Biochemist: This site poses a mixed problem. Greasy, proline-rich surface sits beside acidic and basic side chains, so a binder has to cover the first without leaving the second unpaired. The target is an AprI/Inh family metalloprotease inhibitor from an uncultured Sphingomonas species, possibly one domain of it. The binder is a nanobody, and both chains are numbered sequentially.

Target sequence: MADQSSDLQASLRMAEPSEIAGPRLVIGVNVRCGIRLTLDRIESANGWRVTDSEGCLTTLLPGAIAWRPAPDGIDLAGADGLTVVHFDAEGKGQAPSGAALTLARAE

Starting nanobody: QVQLQESGGGLVQAGGSLRLSCAASGSISSFPFLGWYRQAPGKQRELVAVIYGGRAYYADSVKGRFTISRDNAKNTVYLQMDSLRPEDTAVYYCNASEFFGSGDSYWGQGTQVTVSS

Co-folded model of the target and the binder:
């Protein structure tokens, strides 16, 4: 997607998958879930595989198996290609239950 | 392969409304990215509104004034444009993409929207 714009008008921006991929934490009220945003494509989800070696993501965000860049953020998505949660540019998101979540870089 | 045809553009006075339609020759329910772009004279093409992963996203310049929607039964995507301003004058393009990041799988030919003061 072209992101070269004039100084006179704002536009939505999407990063490349390779700029985003890597380890992350999904942080809720009483949970810190380590995940990895991989570059392994899942066509049915229109995105890339999220690995969750500790199994915590399947409890926190049932059905979230993939991730993708989104306008001004990052989405986690299900096998059907629908967004489960959108994290904005500051990493803030909301689970389908309404619970607040934060997506942060992991160390 | 899908063909997209925009309609509903025209000349309108500031403060007015238009509804753009984008009819598809094939099913749009299978496309992960359905959106509207616009290009004003002397400006680069910009994303205005998109339905992506079942969620609508809008450029800040149009939030609260424009609404994107879809009707899968009619294979049509709509852009309802209210409270139009002269700055909204542009050619509006419909886009459907099979792959995120490429953004240019299928494009319509565009429809002119002109908002007079």
């Amino acid at each position: 997607m072209a992101d070269q714009s004039s100084d006179l008008q704002a536009s939505l921006r999407m990063a490349e998958p390779s700029e985003i991929a890597g380890p992350r934490l999904v942080i809720g009220v009483n949970v810190r879930c380590g995940i990895r945003l991989t570059l392994d494509r899942i066509e049915s989800a229109n995105g890339w595989r999220v690995t969750d070696s500790e199994g915590c993501l399947t409890t926190l965000l049932p059905g979230a198996i993939a991730w993708r860049p989104a306008p001004d953020g990052i989405d986690l998505a299900g096998a059907d290609g629908l967004t489960v949660v959108h994290f904005d540019a500051e990493g803030k998101g909301q689970a389908p239950s309404g619970a607040a979540l934060t997506l942060a870089r992991a160390e | 392969q899908v063909q997209l045809q925009e309609s509903g553009g025209g000349l309108v006075q500031a403060g007015g409304s238009l509804r753009l339609s984008c009819a598809a020759s094939g099913s749009i329910s299978s496309f992960p990215f359905l959106g509207w772009y616009r290009q004003a004279p002397g400006k680069q093409r910009e994303l205005v509104a998109v339905i992506y992963g079942g969620r609508a996203y809008y450029a800040d310049s149009v939030k609260g004034r424009f609404t994107i929607s879809r009707d899968n039964a009619k294979n049509t995507v709509y852009l309802q444009m209210d409270s139009l301003r002269p700055e909204d004058t542009a050619v509006y393009y419909c886009n459907a993409s099979e792959f995120f990041g490429s953004g240019d799988s299928y494009w319509g030919q565009g429809t002119q929207v002109t908002v007079s003061s």

What does the nanobody touch at the start?

Structural biologist: In the model, CDR1 places P32 on the target's N46 and F33 on its M14. In CDR2, Y52 packs on R68, A70 and P71 and hydrogen-bonds to R68 and the backbone of P69. G53 pairs backbone to backbone with T83, R55 packs on H86, and Y57 packs on P71 and H86 and hydrogen-bonds to D75. In CDR3, F99 lies on R41 and W48, and F100 on M14 and P69. Framework L47 packs on L12. Structures and binding effects alike are computed, not measured, so real binding remains unknown.

Biochemist: Take F to W at position 33 in CDR1 together with F to H at position 100 in CDR3. How does that mutant fare?

Structural biologist: It shows a large predicted gain and becomes the best design so far. W33 keeps F33's contact with the target's M14 and adds P71. H100 also stays on M14, giving up P69 for P17 and W48. Tryptophan's broader ring probably helps cover the greasy surface, but the two mutations come together, so neither can claim the credit.

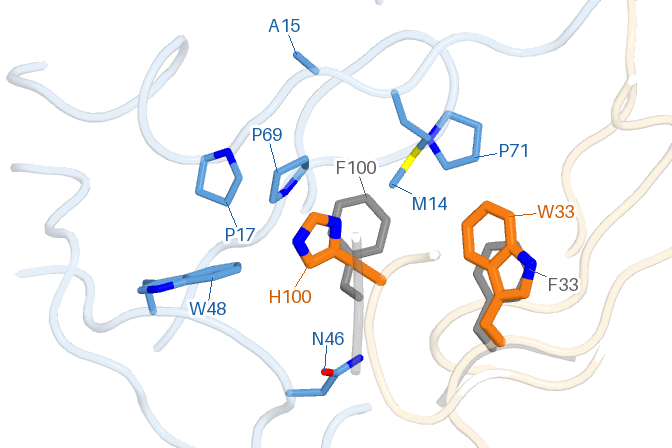
Close-up of F33W and F100H near the target's M14, P17, W48 and P71, with the old side chains gray, the new ones orange and the target's residues blue. Throughout, dashed lines are the polar contacts of just the one model drawn; the discussion ignores those that don't recur across predictions.

Biochemist: Now CDR2: Y to W at position 57, alone.

Structural biologist: A large predicted loss, so the mutant is dropped. Y57 packs on the target's A70, P71 and H86 and hydrogen-bonds to D75. With W57, the model finds no placement it trusts, so any new contacts are unknown. Tryptophan is bulkier and lacks tyrosine's hydroxyl, which may be why it doesn't suit this spot.

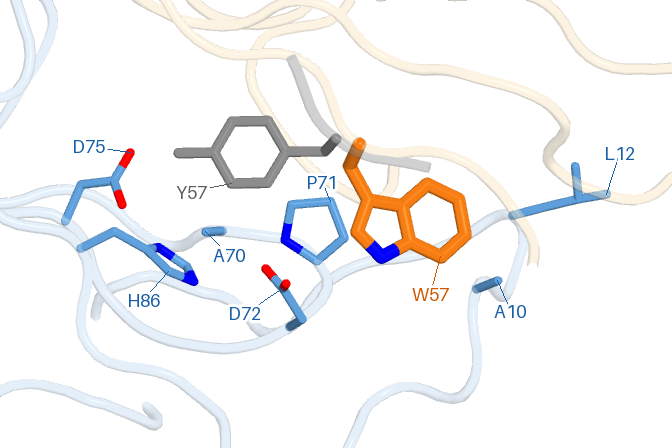
Close-up of Y57W with the target's A70, P71, D75 and H86.

Biochemist: And G to W at position 53, also in CDR2?

Structural biologist: That is a predicted gain, and W53 is carried forward. G53 loses its backbone pairing with the target's T83, while W53 packs on N46, R68 and G81. The surroundings adjust: R55 forms a salt bridge with D75, and Y57 reaches L12 and hydrogen-bonds to D72. In exchange, P32 loses its packing on N46, W33 on P71, and Y52 on R68. The likely benefit is a large aromatic surface where glycine has no side chain.

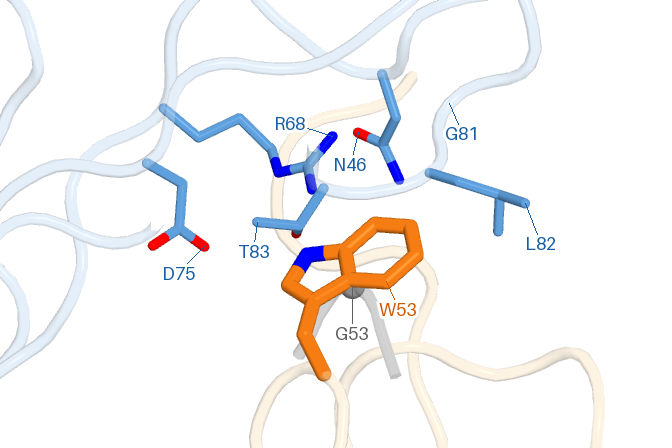
Close-up of G53W with the target's N46, R68, G81 and T83.

Biochemist: Next, three mutations at once: Y to Q at position 52, R to Q at position 55, and F to L at position 99.

Structural biologist: The prediction is a large loss, and the best design so far stays put. Y52 packs on the target's M14, A70 and P71 and hydrogen-bonds to the backbone of P69. R55 holds D75 in a salt bridge and packs on H86, while F99 rests on M14. The mutant has no reliable modelled pose. Neutral glutamine cannot replace arginine's charge opposite D75, a plausible part of the cost, though the three effects can't be separated.

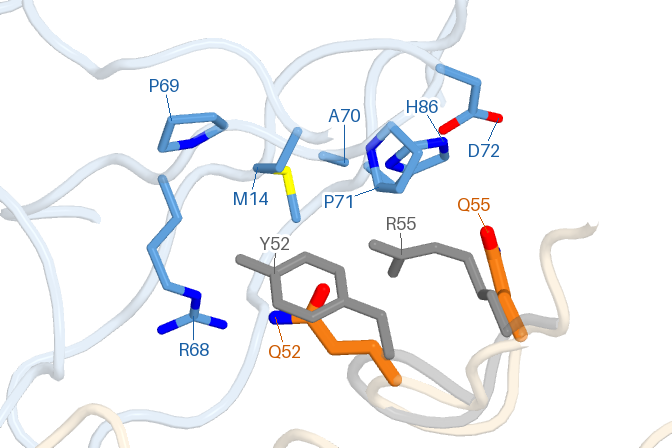
Close-up of Y52Q and R55Q, laid onto the earlier design's pose, with the target's M14, P69, A70, P71 and H86.

Biochemist: What about W to F at position 33 with Y to D at position 52?

Structural biologist: Again a large predicted loss; neither mutation is kept. W33 sits on the target's M14, and Y52 covers M14, A70 and P71 while bonding to P69's backbone. The model can't settle where F33 and D52 go. Aspartate is small and charged, so it probably suits this greasy patch poorly, but the pair leaves the blame shared.

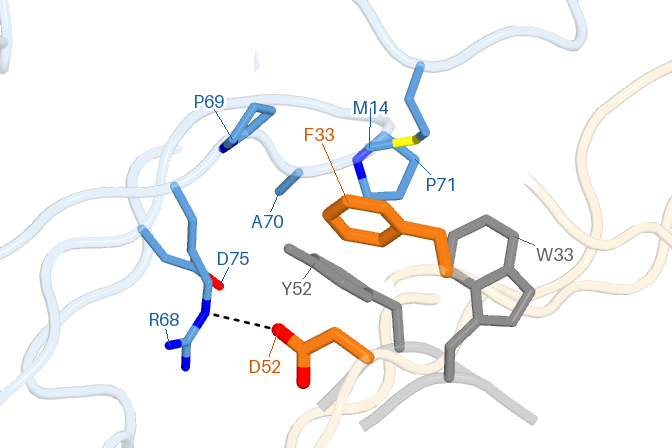
Close-up of W33F and Y52D with the target's M14, P69, A70 and P71.

Biochemist: Then W to R at position 53 and R to I at position 55.

Structural biologist: This mutant takes a large predicted loss and is set aside. W53 packs on the target's N46, R68 and G81; R55 pairs with D75 and packs on H86. No dependable pose emerges for the replacements. Isoleucine cannot form a salt bridge, which may leave D75 unpaired, but R53 could be hurting as well.

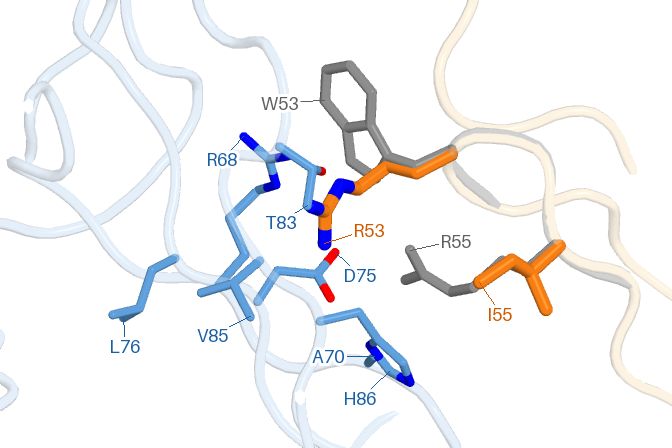
Close-up of W53R and R55I, laid onto the earlier design's pose, with the target's R68, D75 and H86.

Biochemist: Consider A to V at position 59 in CDR2, with F to W at position 99 and G to D at position 101 in CDR3.

Structural biologist: A predicted loss, though not a large one, and the mutant isn't carried forward. The whole pose shifts. V59 packs on the target's S11, where A59 only grazes L12. W99 trades M14 for N46, and D101 swaps a backbone hydrogen bond to N46 for a salt bridge with R41. W33 moves from M14 to Q4, D7 and L8; Y52 also leaves M14, and E98's backbone lets go of N46. Perhaps the new charge pair doesn't repay the lost greasy contacts.

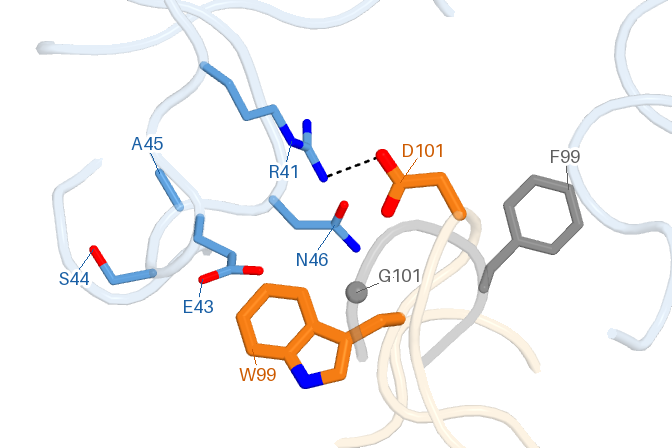
Close-up of F99W and G101D, the old binder laid onto the new pose, with the target's R41 and N46.

Biochemist: How about Y to H at position 57 plus H to S at position 100?

Structural biologist: The computed effect is a large loss, so both originals remain. Y57 packs on the target's L12, P71 and D72 and hydrogen-bonds to D72. H100 packs on W48 and P69, and its backbone hydrogen-bonds to R41. The mutant's own contacts can't be read with confidence. Histidine has a ring but no phenol, and serine has little surface to pack; either could contribute.

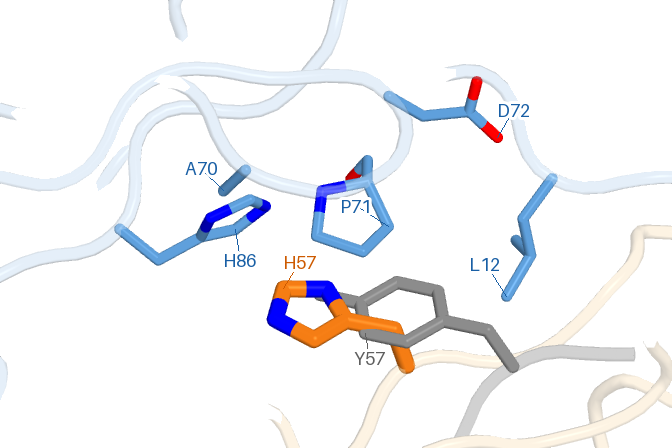
Close-up of Y57H with the target's L12, P71 and D72.

Biochemist: Try W to F at position 33, R to I at position 55 and G to Y at position 101.

Structural biologist: A large loss is predicted, and the best design so far is unchanged. It has W33 on the target's M14, R55 bridged to D75 and packed on H86, and G101's backbone bonded to N46. The model offers no trustworthy arrangement for the trio. Losing arginine's charge is one likely cost, but F33 and Y101 aren't cleared.

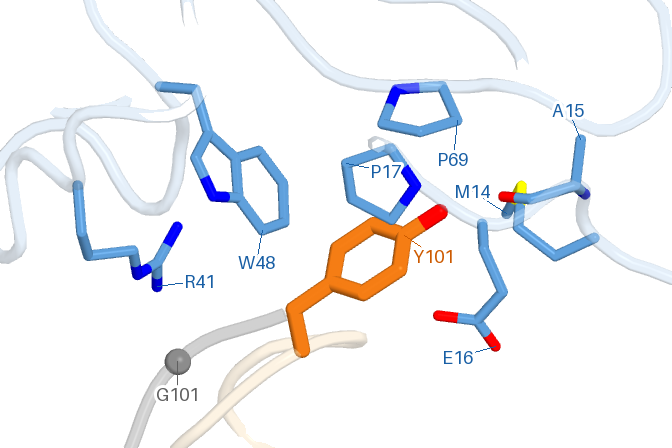
Close-up of G101Y, laid onto the earlier design's pose, with the target's M14, R41, W48 and P69.

Biochemist: And W to L at position 53 with G to K at position 101?

Structural biologist: The mutant suffers a large predicted loss and goes no further. W53's packing on the target's N46, R68 and G81 is at stake, as is the hydrogen bond from G101's backbone to N46. How L53 and K101 would sit is unclear. Since D101 can pair with R41, a lysine there may bring positive charge too near that arginine; L53's share is unknown.

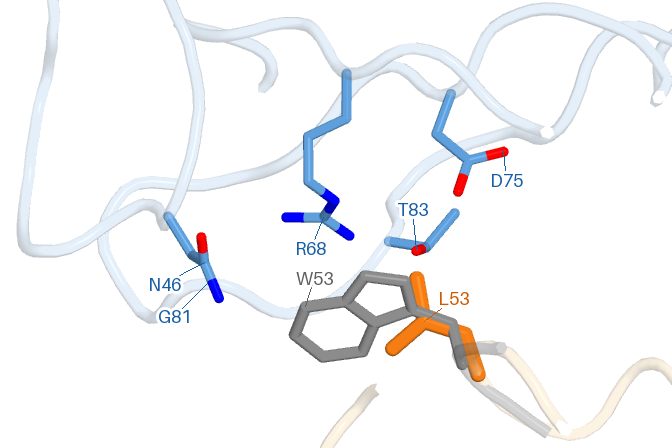
Close-up of W53L, laid onto the earlier design's pose, with the target's N46, R68 and G81.

Biochemist: H to L at position 100, on its own?

Structural biologist: No real predicted change, so H100 stays. L100 keeps the packing on the target's W48 and swaps P69 for R68, while the backbone hydrogen bond to R41 disappears. Leucine's greasy contact may roughly offset what is lost.

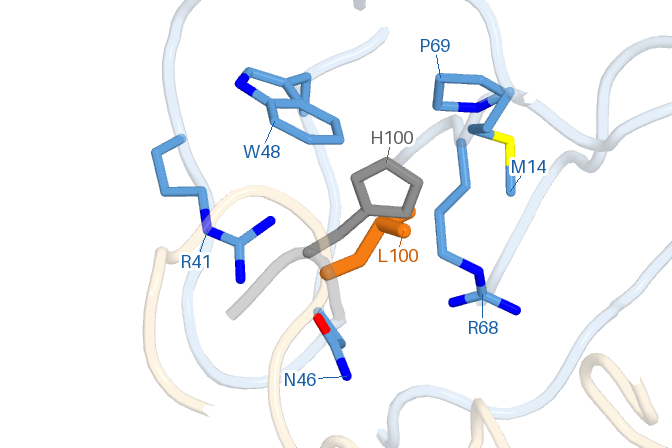
Close-up of H100L with the target's R41, W48, R68 and P69.

Biochemist: E to L at position 98, at the start of CDR3?

Structural biologist: A single mutation, and a large predicted loss; E98 is retained. Glutamate hydrogen-bonds to the target's N46 through both backbone and side chain, and L98 keeps only the backbone bond. Leucine's side chain cannot hydrogen-bond, which is the likeliest reason for the drop.

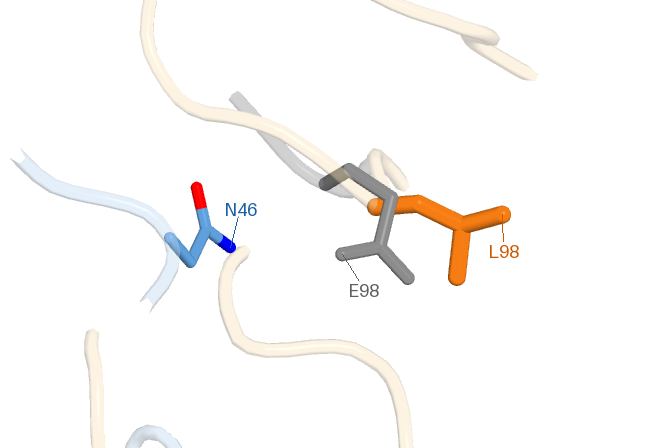
Close-up of E98L with the target's N46.

Biochemist: Now V to I at position 50 and R to Y at position 55 in CDR2, with S to Y at position 102 in CDR3.

Structural biologist: This one is also computed as a large loss, and none of the three is kept. V50 merely brushes the target's L12. R55 bridges to D75 and packs on H86, and S102 hydrogen-bonds to E43 through backbone and side chain. The new side chains have no confident placement. Tyrosine lacks arginine's positive charge, a probable handicap opposite D75, but the other two changes blur the cause.

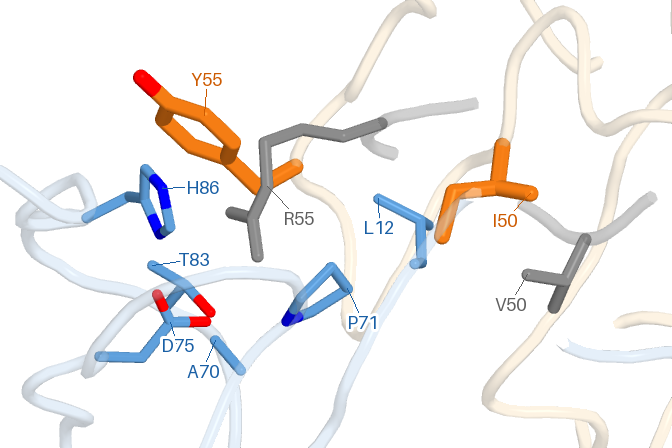
Close-up of V50I and R55Y with the target's L12, D75 and H86.

Biochemist: Y to N at position 52, by itself?

Structural biologist: The predicted loss is large, and here it belongs to position 52 alone. Y52 packs on the target's M14, A70 and P71 and hydrogen-bonds to P69's backbone; N52 has no pose worth reading. Asparagine is polar and has no ring, so it probably covers this greasy patch badly. Y52 stays.

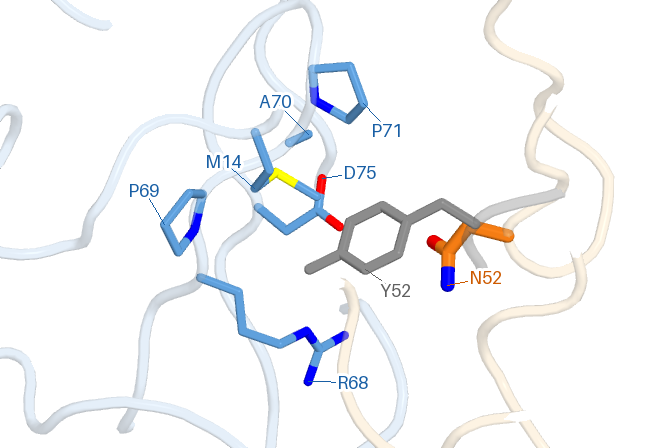
Close-up of Y52N, laid onto the earlier design's pose, with the target's M14, P69, A70 and P71.

Biochemist: What of P to N at position 32, F to R at position 99 and H to Y at position 100?

Structural biologist: A predicted gain, making this mutant the best design so far. N32 grazes the target's N46 much as P32 does. R99 gives up F99's packing on M14, but its backbone hydrogen-bonds to N46, while E98's backbone loses its bond there. Y100 keeps W48, P69 and the backbone bond to R41, then adds M14 and a side-chain hydrogen bond to A15's backbone. Tyrosine's ring and hydroxyl plausibly help, though the gain belongs to the trio.

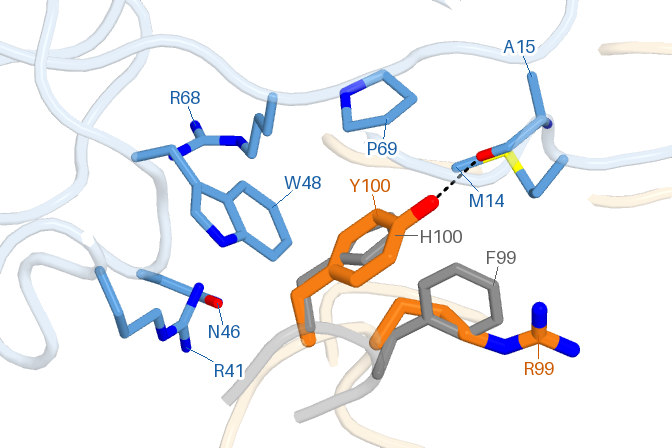
Close-up of F99R and H100Y with the target's M14, A15, N46, W48 and P69.

Biochemist: G to Q at position 101, alone?

Structural biologist: Binding is predicted to stay about the same, so G101 remains. Its backbone hydrogen bond to the target's N46 gives way to a side-chain hydrogen bond and packing on that same residue. One contact seems to stand in for the other.

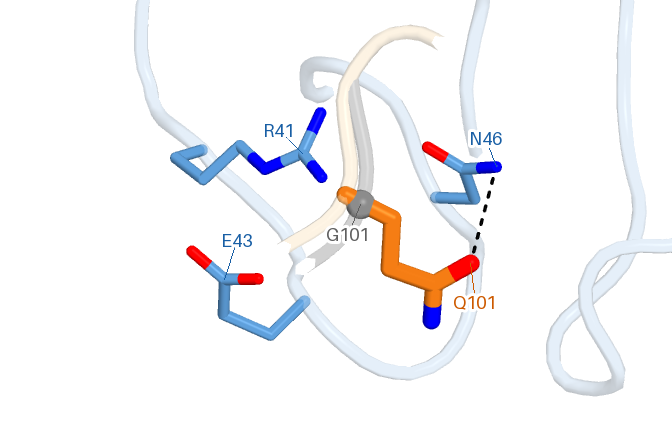
Close-up of G101Q with the target's R41, E43 and N46.

Biochemist: Y to D at position 57?

Structural biologist: A large predicted loss from this one mutation, which is rejected. Y57 packs on the target's L12, P71 and D72 and hydrogen-bonds to D72, while D57 can't be placed reliably. Aspartate removes the ring and probably sets a negative charge near the target's own acid.

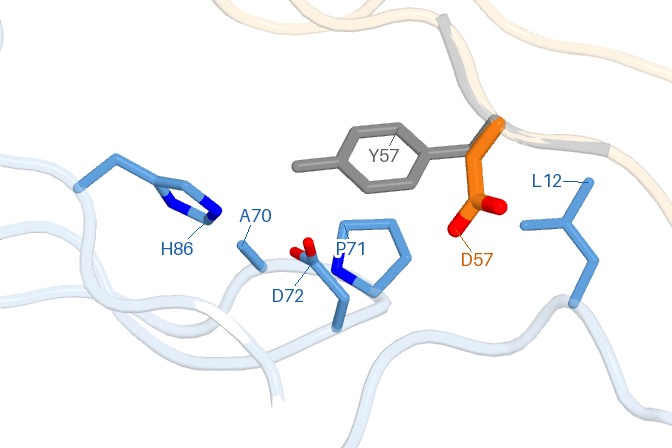
Close-up of Y57D, laid onto the earlier design's pose, with the target's L12, P71 and D72.

Biochemist: Y to G at position 52 together with Y to F at position 100?

Structural biologist: The pair brings a large predicted loss, and both tyrosines stay. Y52 covers M14, A70 and P71 and bonds to P69's backbone; Y100 packs on M14, W48 and P69 and bonds to A15's backbone. The mutant's pose is too uncertain to interpret. Glycine offers no side chain for that surface, a likely cause given what Y52N does alone. F100's effect stays unresolved.

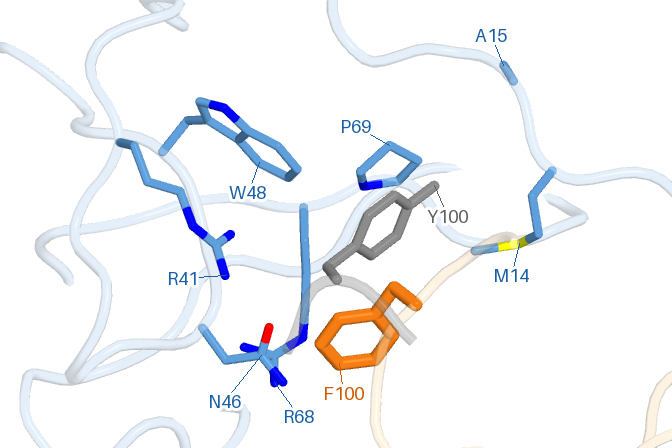
Close-up of Y100F, laid onto the earlier design's pose, with the target's M14, A15, W48 and P69.

Biochemist: And W to Y at position 33, W to K at position 53 and R to I at position 55?

Structural biologist: A large predicted loss, with nothing carried forward. W33 packs on the target's M14, W53 on R68, and R55 on H86 while bridging to D75. The model reaches no firm pose for the three replacements. K53 may put positive charge near R68 just as I55 removes it opposite D75, but the shares can't be divided.

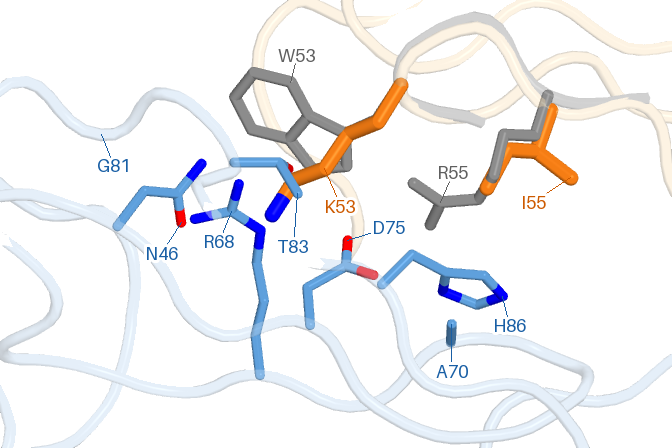
Close-up of W53K and R55I, laid onto the earlier design's pose, with the target's R68, D75 and H86.

Biochemist: Which design finishes as the overall best?

Structural biologist: The mutant that brought in N32, R99 and Y100, on top of W33 and W53. It shows a large predicted gain over the starting nanobody, and its modelled interface is confident.

Final nanobody: QVQLQESGGGLVQAGGSLRLSCAASGSISSFNWLGWYRQAPGKQRELVAVIYWGRAYYADSVKGRFTISRDNAKNTVYLQMDSLRPEDTAVYYCNASERYGSGDSYWGQGTQVTVSS

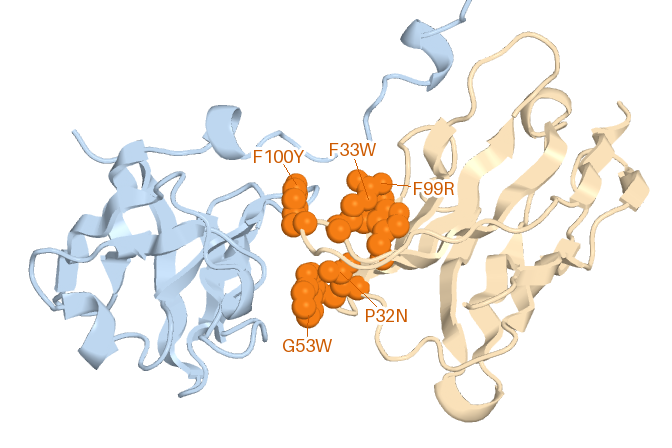
The whole final complex, with the target pale blue, the binder pale orange and the side chains that differ from the start shown as orange spheres.

Biochemist: So what does this target want from a binder?

Structural biologist: The predictions favor tyrosine at 52 and 57 most clearly. Y52 covers the target's M14, A70 and P71, and N alone is costly there. Y57 serves L12, P71 and D72, and neither W nor D replaces it.

At 53, a broad aromatic is favored beside R68: W beats G on its own, while R, L and K appear only in losing combinations. At 55, the predictions favor arginine for D75 and H86; Q, I and Y all fail there, though always in company. W33 on M14 looks useful, but its gain arrived with another mutation.

Biochemist: And CDR3?

Structural biologist: Position 100 tolerates H or L about equally, and Y, which reaches M14, W48, P69 and A15, arrives in a winning trio. R99 shares that credit. G101 can become Q without real change, whereas D, Y and K occur only in losing groups. Keeping E98 is the cautious choice: L is costly there, although the final model lists no E98 contact, so its present role is unclear.

Overall, the predictions favor aromatic side chains over the greasy patch, tyrosine where a hydrogen bond is also within reach, and a positive charge facing D75. They advise against small or acidic replacements at 52 and 57, and against giving up the arginine at 55.